The target is a cupin type-2 domain-containing protein from the Bacteroidota/Chlorobiota group.

Target sequence: MKTIIKAQALDEKYFEEDCFITEILNSRESPELSVSKARVEPGVTTILHRLKDTDEKYYILTGIGEMEIDRKRVGEVRSGDFVIIPKNATQRIKNIGTDDLVFLCICFPRFTIENYIEVKE

Starting nanobody, numbered sequentially along the chain: QVQLVESGGGLVQAGDSLRLSCAASGRTDSIYTTAWFRQAPGKEREFVAAIHRNGRIIYYADSVRGRFTISKDNAKNTVNLRMNSLKSEDTAIYYCAAVTRIGFNEGEKEERYDYWGQGTQVTVSS

Predicted starting complex, target first:
Amino acid sequence: MKTIIKAQALDEKYFEEDCFITEILNSRESPELSVSKARVEPGVTTILHRLKDTDEKYYILTGIGEMEIDRKRVGEVRSGDFVIIPKNATQRIKNIGTDDLVFLCICFPRFTIENYIEVKE
Amino acid sequence: QVQLVESGGGLVQAGDSLRLSCAASGRTDSIYTTAWFRQAPGKEREFVAAIHRNGRIIYYADSVRGRFTISKDNAKNTVNLRMNSLKSEDTAIYYCAAVTRIGFNEGEKEERYDYWGQGTQVTVSS
């Protein structure tokens, strides 16, 4: 098991949720938790979705977002803010700033595609 | 499900332009990414270009960058490939393909694509 994960060794990929994702830690050897970095371009709203049986936290690194949880606008978020998304709750975030919105996504248990459920409006 | 039908193939001279069209029908709202692949005789099928449903995220194989342009027409549910400065190396059957499963965009990988058209032949004579 690696004890240091170097940023230079990580690849950013486009996720079909309309954002760019860098998976920092997400493996079967660490099933309890995953950490990804998300980058959302100005004006973009991520696709409305929920994670089955998965708690998620966002930690905002930079930018300004408008957060929606369980189909309700819950407020603006900025650098240093922490967002708590209960398991099974619907979620989406809009970048309302002029720069990229960048945040960590922390999932308990680890994120899997099988648990990602796109929700229609 | 999704059905994809390619059109626009044909015989052209090197240096000519050609426009391929991919018409989607069925559950087109389930498509995340549409792509073109091509297969020359005796070779493996290779990625050409892809466009996400948002119209902004676009990928090209290095061999076609600068010469080919992928675009979409949401009103007609079509994805087009405009091919300029064609070379004999571009001779192939061109396939339209669609991603309908949520995931990371690994648009160059064939296994990512759930639906495929029957293909259209492009022949570039030297």

All structures and binding effects here are computed, and none has been tested by experiment.

What does Arg53→Pro do in the binder's CDR2 loop, where the arginine forms a salt bridge with target Glu118?

Prediction: The mutation is computed to be unfavorable, and the variant has no reliable pose. Proline cannot pair with glutamate and may also constrain the loop.

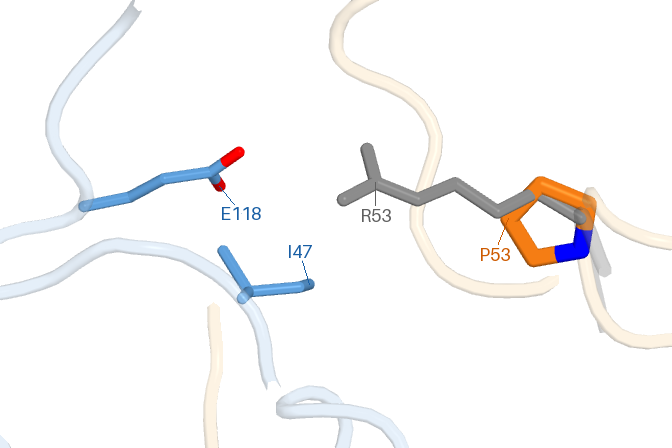
Arg53→Pro overlaid on the earlier pose near target Ile47 and Glu118, with the old side chain gray, the new one orange and target residues blue. In every panel, a dashed line is a polar contact in that particular model; a bond that most other predictions lack is treated as absent in the text.

How does Gly103→Leu fare in CDR3, where the glycine makes a backbone-to-backbone hydrogen bond with target Glu16?

Prediction: A weaker binder is expected, with no dependable placement on the target. Backbones this close probably leave little room for a side chain.

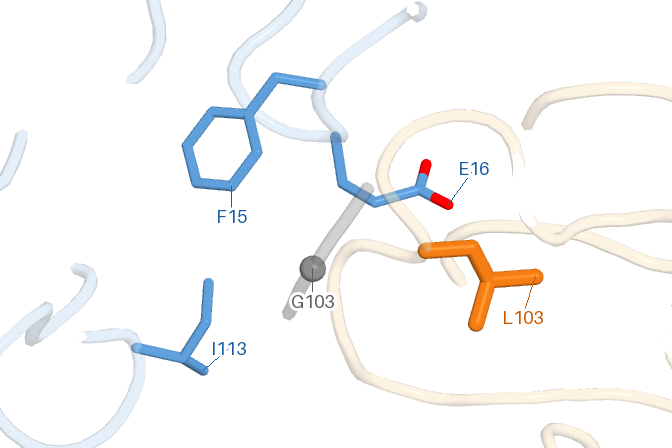
Gly103→Leu overlaid on the earlier pose near target Phe15, Glu16 and Ile113.

What about Arg53→Phe, which puts an aromatic ring in place of the salt bridge to target Glu118?

Prediction: This is computed to be unfavorable, and the pose is uncertain. Phenylalanine keeps the bulk but drops the charge, suggesting that size alone is insufficient.

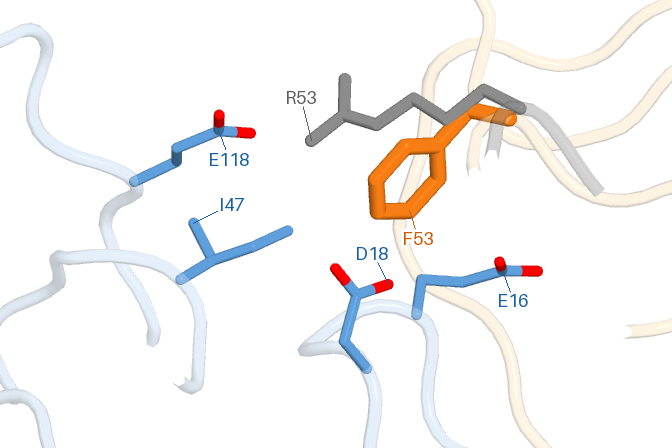
Arg53→Phe overlaid on the earlier pose near target Glu16, Asp18, Ile47 and Glu118.

What happens with Thr33→Arg in CDR1, where the threonine only grazes target Glu16?

Prediction: The variant is expected to be a stronger binder and becomes the working design. Arg33 forms a salt bridge with Glu16, likely because it supplies both reach and opposite charge. Binder Asn54 and Arg56 also gain contacts with target Asp18, while binder Glu106 now packs against target Lys13 and Phe104 stops doing so.

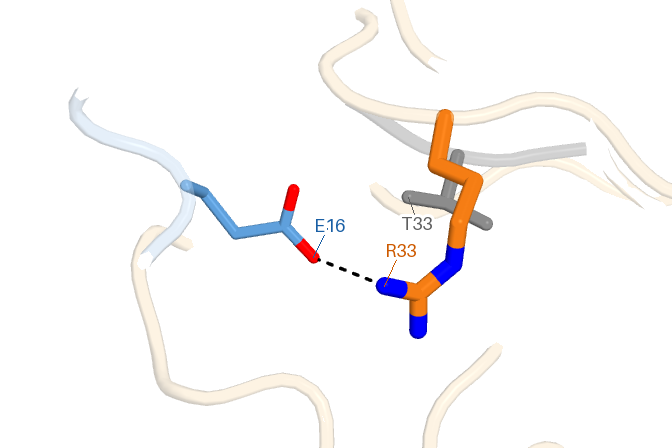
Thr33→Arg beside target Glu16.

What follows from Glu106→Pro in CDR3, where the glutamate lies against target Lys13 and forms a salt bridge with it?

Prediction: The effect is computed to be strongly unfavorable, with no trustworthy pose. Losing the charge pair, restricting the backbone, or both could be responsible.

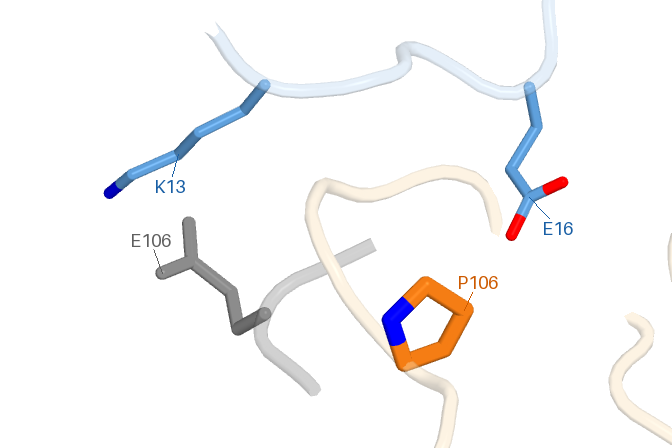
Glu106→Pro overlaid on the earlier pose near target Lys13 and Glu16.

How does Arg53→Tyr play out, offering target Glu118 a hydroxyl instead of a salt bridge?

Prediction: A much weaker binder is expected, and its placement is unresolved. Tyrosine can donate a hydrogen bond, but that apparently cannot replace the positive charge.

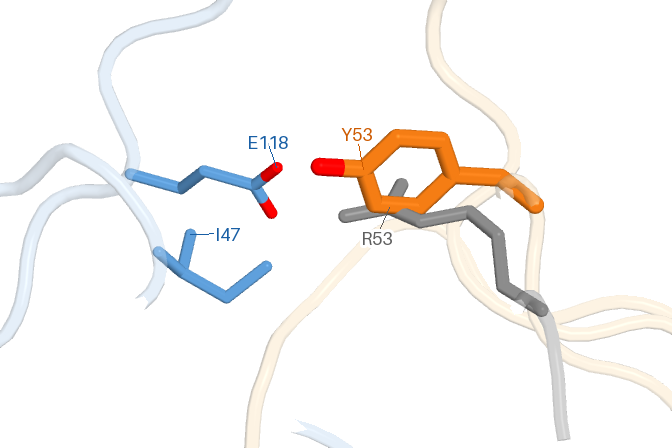
Arg53→Tyr near target Ile47 and Glu118.

And Arg53→Glu, which reverses the charge of the residue paired with target Glu118?

Prediction: The reversal is computed to be highly unfavorable, again without a reliable pose. Two neighboring carboxylates would probably repel each other.

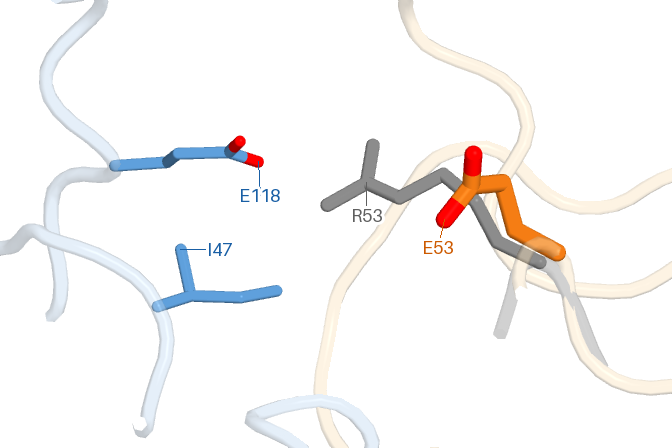
Arg53→Glu overlaid on the earlier pose near target Ile47 and Glu118.

What does Ile57→Trp do in CDR2, where the isoleucine rests against target Tyr14 and Phe20?

Prediction: The variant is expected to be a weaker binder. Tryptophan touches the same two aromatic residues, so the contacts do not explain the decline.

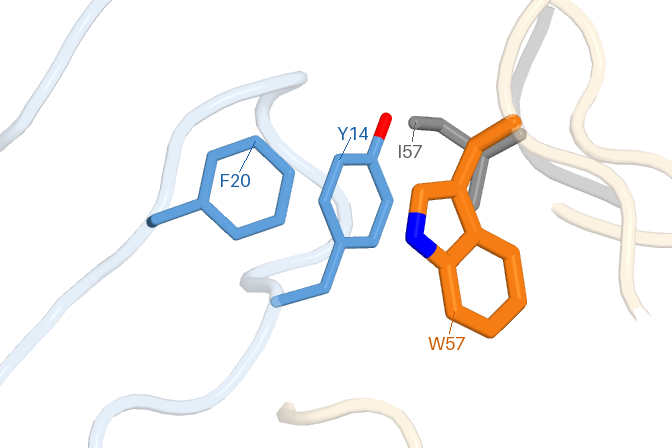
Ile57→Trp beside target Tyr14 and Phe20.

What comes of Asn105→Tyr in CDR3, where the asparagine makes a backbone-to-backbone hydrogen bond with target Tyr14?

Prediction: This mutation is computed to be favorable and joins Arg33 in the working design. Tyr105 keeps the backbone bond and also packs against Tyr14, and this added aromatic contact plausibly explains the gain. Elsewhere, binder His52 trades its hydrogen bond to target Glu16 for packing. Binder Asp29 gains a backbone hydrogen bond to target Lys120, though Arg53 now sits near that like-charged lysine.

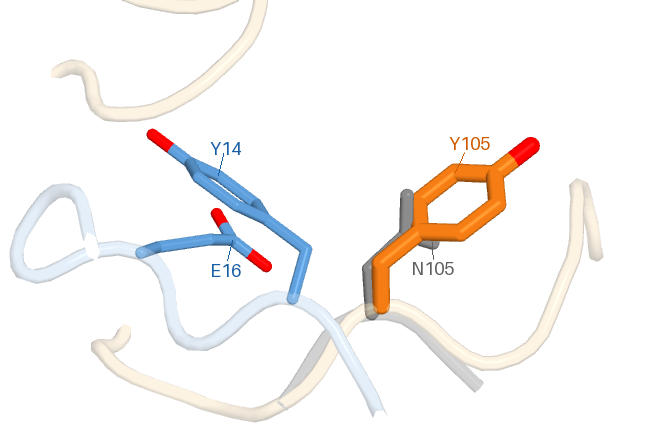
Asn105→Tyr near target Tyr14 and Glu16.

How does Gly103→Leu behave with Arg33 and Tyr105 present, the glycine still bonded to the backbone of target Glu16?

Prediction: Binding is expected to be far weaker, and no convincing pose emerges. The likely crowding at this position seems to persist in the new background.

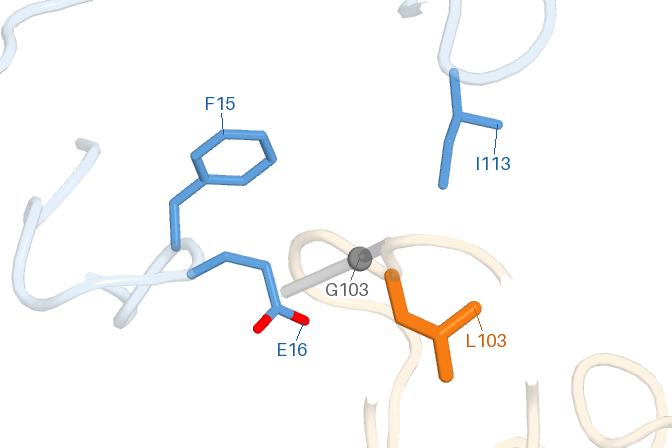
Gly103→Leu near target Phe15, Glu16 and Ile113.

What about Ile102→Tyr in CDR3, where the isoleucine nestles against target Phe15, Glu16 and Tyr116?

Prediction: The swap is computed to be unfavorable. Tyr102 keeps those contacts, reaches target Ile113 and hydrogen bonds to Tyr116, but binder Tyr32 loses its packing against target Ile47 and Glu118. The ring may gain its own contacts at a neighbor's expense.

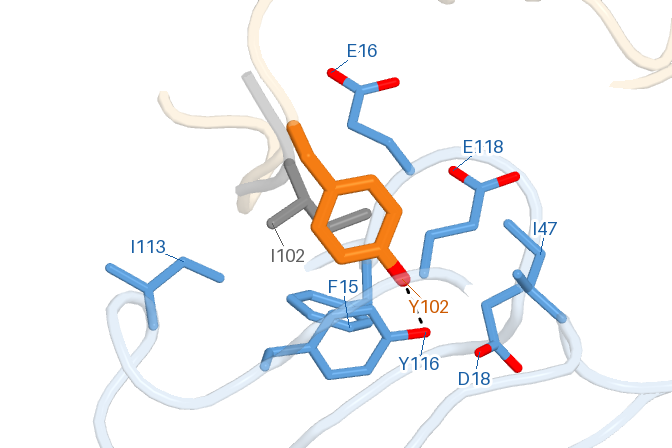
Ile102→Tyr among target Phe15, Glu16, Asp18, Ile47, Ile113, Tyr116 and Glu118.

What happens with Asn54→Pro in CDR2, where the asparagine hydrogen bonds to target Tyr14 and Asp18 and packs against the latter?

Prediction: A stronger binder is expected, so Pro54 enters the working design. It keeps the packing on Asp18 but loses both hydrogen bonds. The contacts do not account for the gain, though proline may steady the loop in a suitable shape.

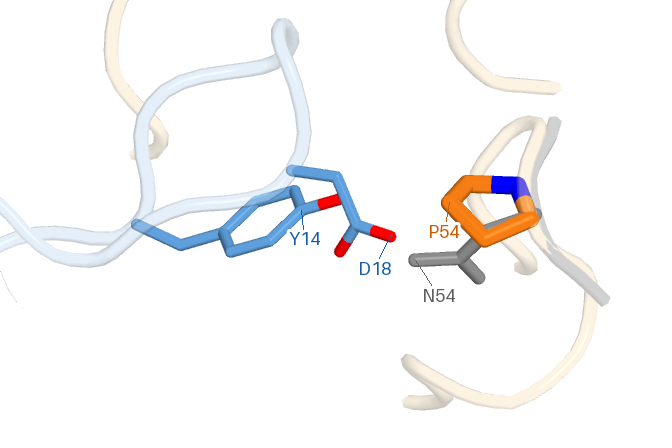
Asn54→Pro beside target Tyr14 and Asp18.

With Pro54 in place, what does Ile102→Tyr do to the isoleucine's contacts with target Phe15, Glu16 and Tyr116?

Prediction: Here it is computed to be strongly unfavorable. Tyr102 packs only against Glu16 and Tyr116. Binder Tyr32 loses its packing on target Glu118, and binder Gly103 loses its backbone bond to Glu16, again suggesting that the ring disturbs its surroundings.

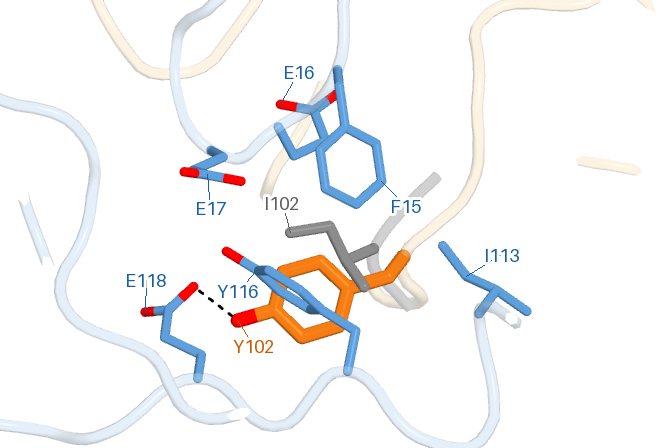
Ile102→Tyr among target Phe15, Glu16, Glu17, Ile113, Tyr116 and Glu118.

How does Asp29→Glu fare in CDR1, where the aspartate holds target Lys120 through a salt bridge and a backbone hydrogen bond?

Prediction: The change is computed to be roughly neutral, and Asp29 stays. Glu29 keeps the salt bridge without the hydrogen bond, so charge may matter more here than length.

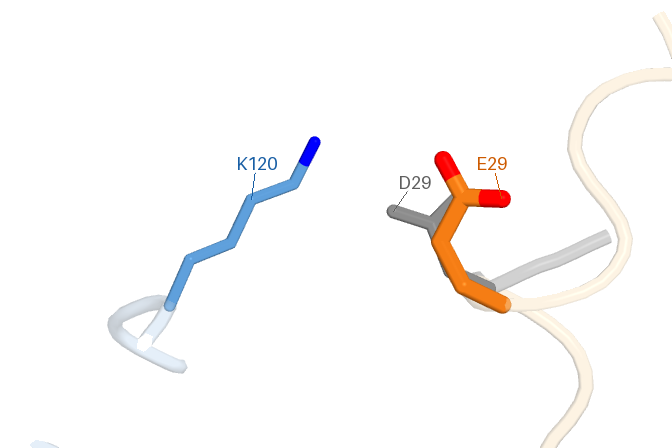
Asp29→Glu beside target Lys120.

What does Ile102→Met do, placing an unbranched side chain where isoleucine meets target Phe15, Glu16 and Tyr116?

Prediction: Binding is expected to be about the same, and the working design keeps Ile102. Methionine retains all three contacts and adds target Glu17 and Ile113. Its flexibility probably lets it fit where tyrosine struggles, but the extra contacts bring no clear benefit.

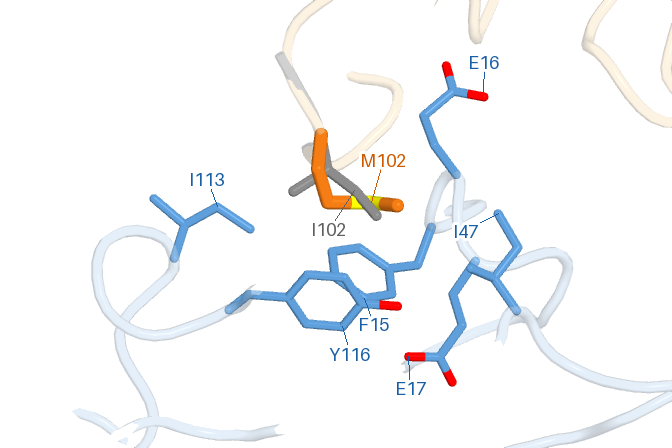
Ile102→Met among target Phe15, Glu16, Glu17, Ile47, Ile113 and Tyr116.

What follows from Gly103→Glu, which adds an acidic side chain at the backbone bond to target Glu16?

Prediction: The mutation is computed to be unfavorable. The backbone bond disappears, and Glu103 only brushes target Phe15, Glu16 and Ile113. Binder Arg53 gains a hydrogen bond to the Glu16 backbone, but Arg33 loses its salt bridge and Tyr32 its packing on target Glu118. As with leucine, crowding is a likely cause, perhaps compounded by repulsion from Glu16.

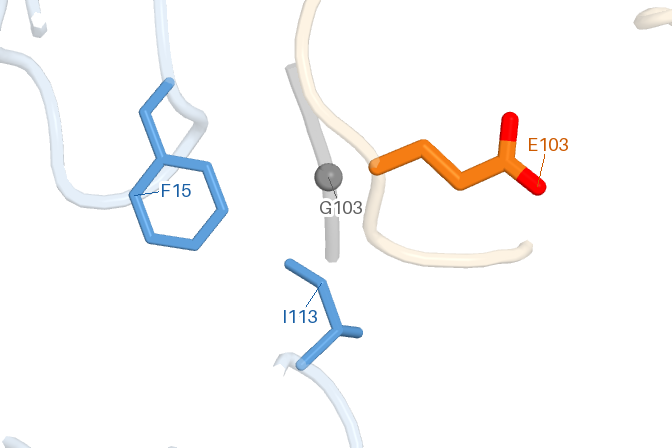
Gly103→Glu near target Phe15 and Ile113.

The best design overall carries Thr33→Arg, Asn54→Pro and Asn105→Tyr. It has a confidently modeled interface and is expected to be a much stronger binder than the starting nanobody.

Final sequence: QVQLVESGGGLVQAGDSLRLSCAASGRTDSIYRTAWFRQAPGKEREFVAAIHRPGRIIYYADSVRGRFTISKDNAKNTVNLRMNSLKSEDTAIYYCAAVTRIGFYEGEKEERYDYWGQGTQVTVSS

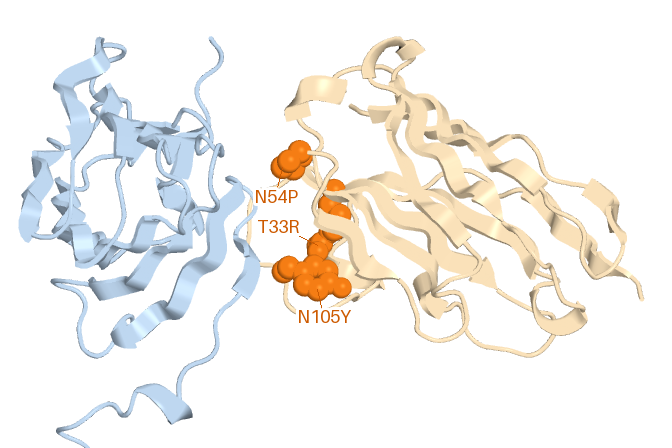
The final complex, with the target pale blue, the binder pale orange and side chains that differ from the start as orange spheres.

For this target, the predictions favor a CDR3 that lies closely along target residues 13 to 16. Binder Gly103 and Tyr105 bond to the backbone of Glu16 and Tyr14, with the tyrosine ring adding packing. An aliphatic isoleucine or methionine suits binder position 102, while Phe104, never varied, covers target Lys13, Phe15, Ile21 and Glu23.

Around this core, the models favor complementary charges: binder Arg33 facing target Glu16, Arg53 facing Glu118, an acid at 29 facing Lys120, and Glu106 facing Lys13. Binder Arg56 pairs with target Asp18 and Glu41, and Tyr32 packs against Glu16, Ile47 and Glu118, though neither was mutated. Proline is favored at binder position 54, but not at 53 or 106. The predictions also argue against aromatic or acidic replacements for Arg53, adding a side chain at 103, and the large rings of tryptophan at 57 and tyrosine at 102.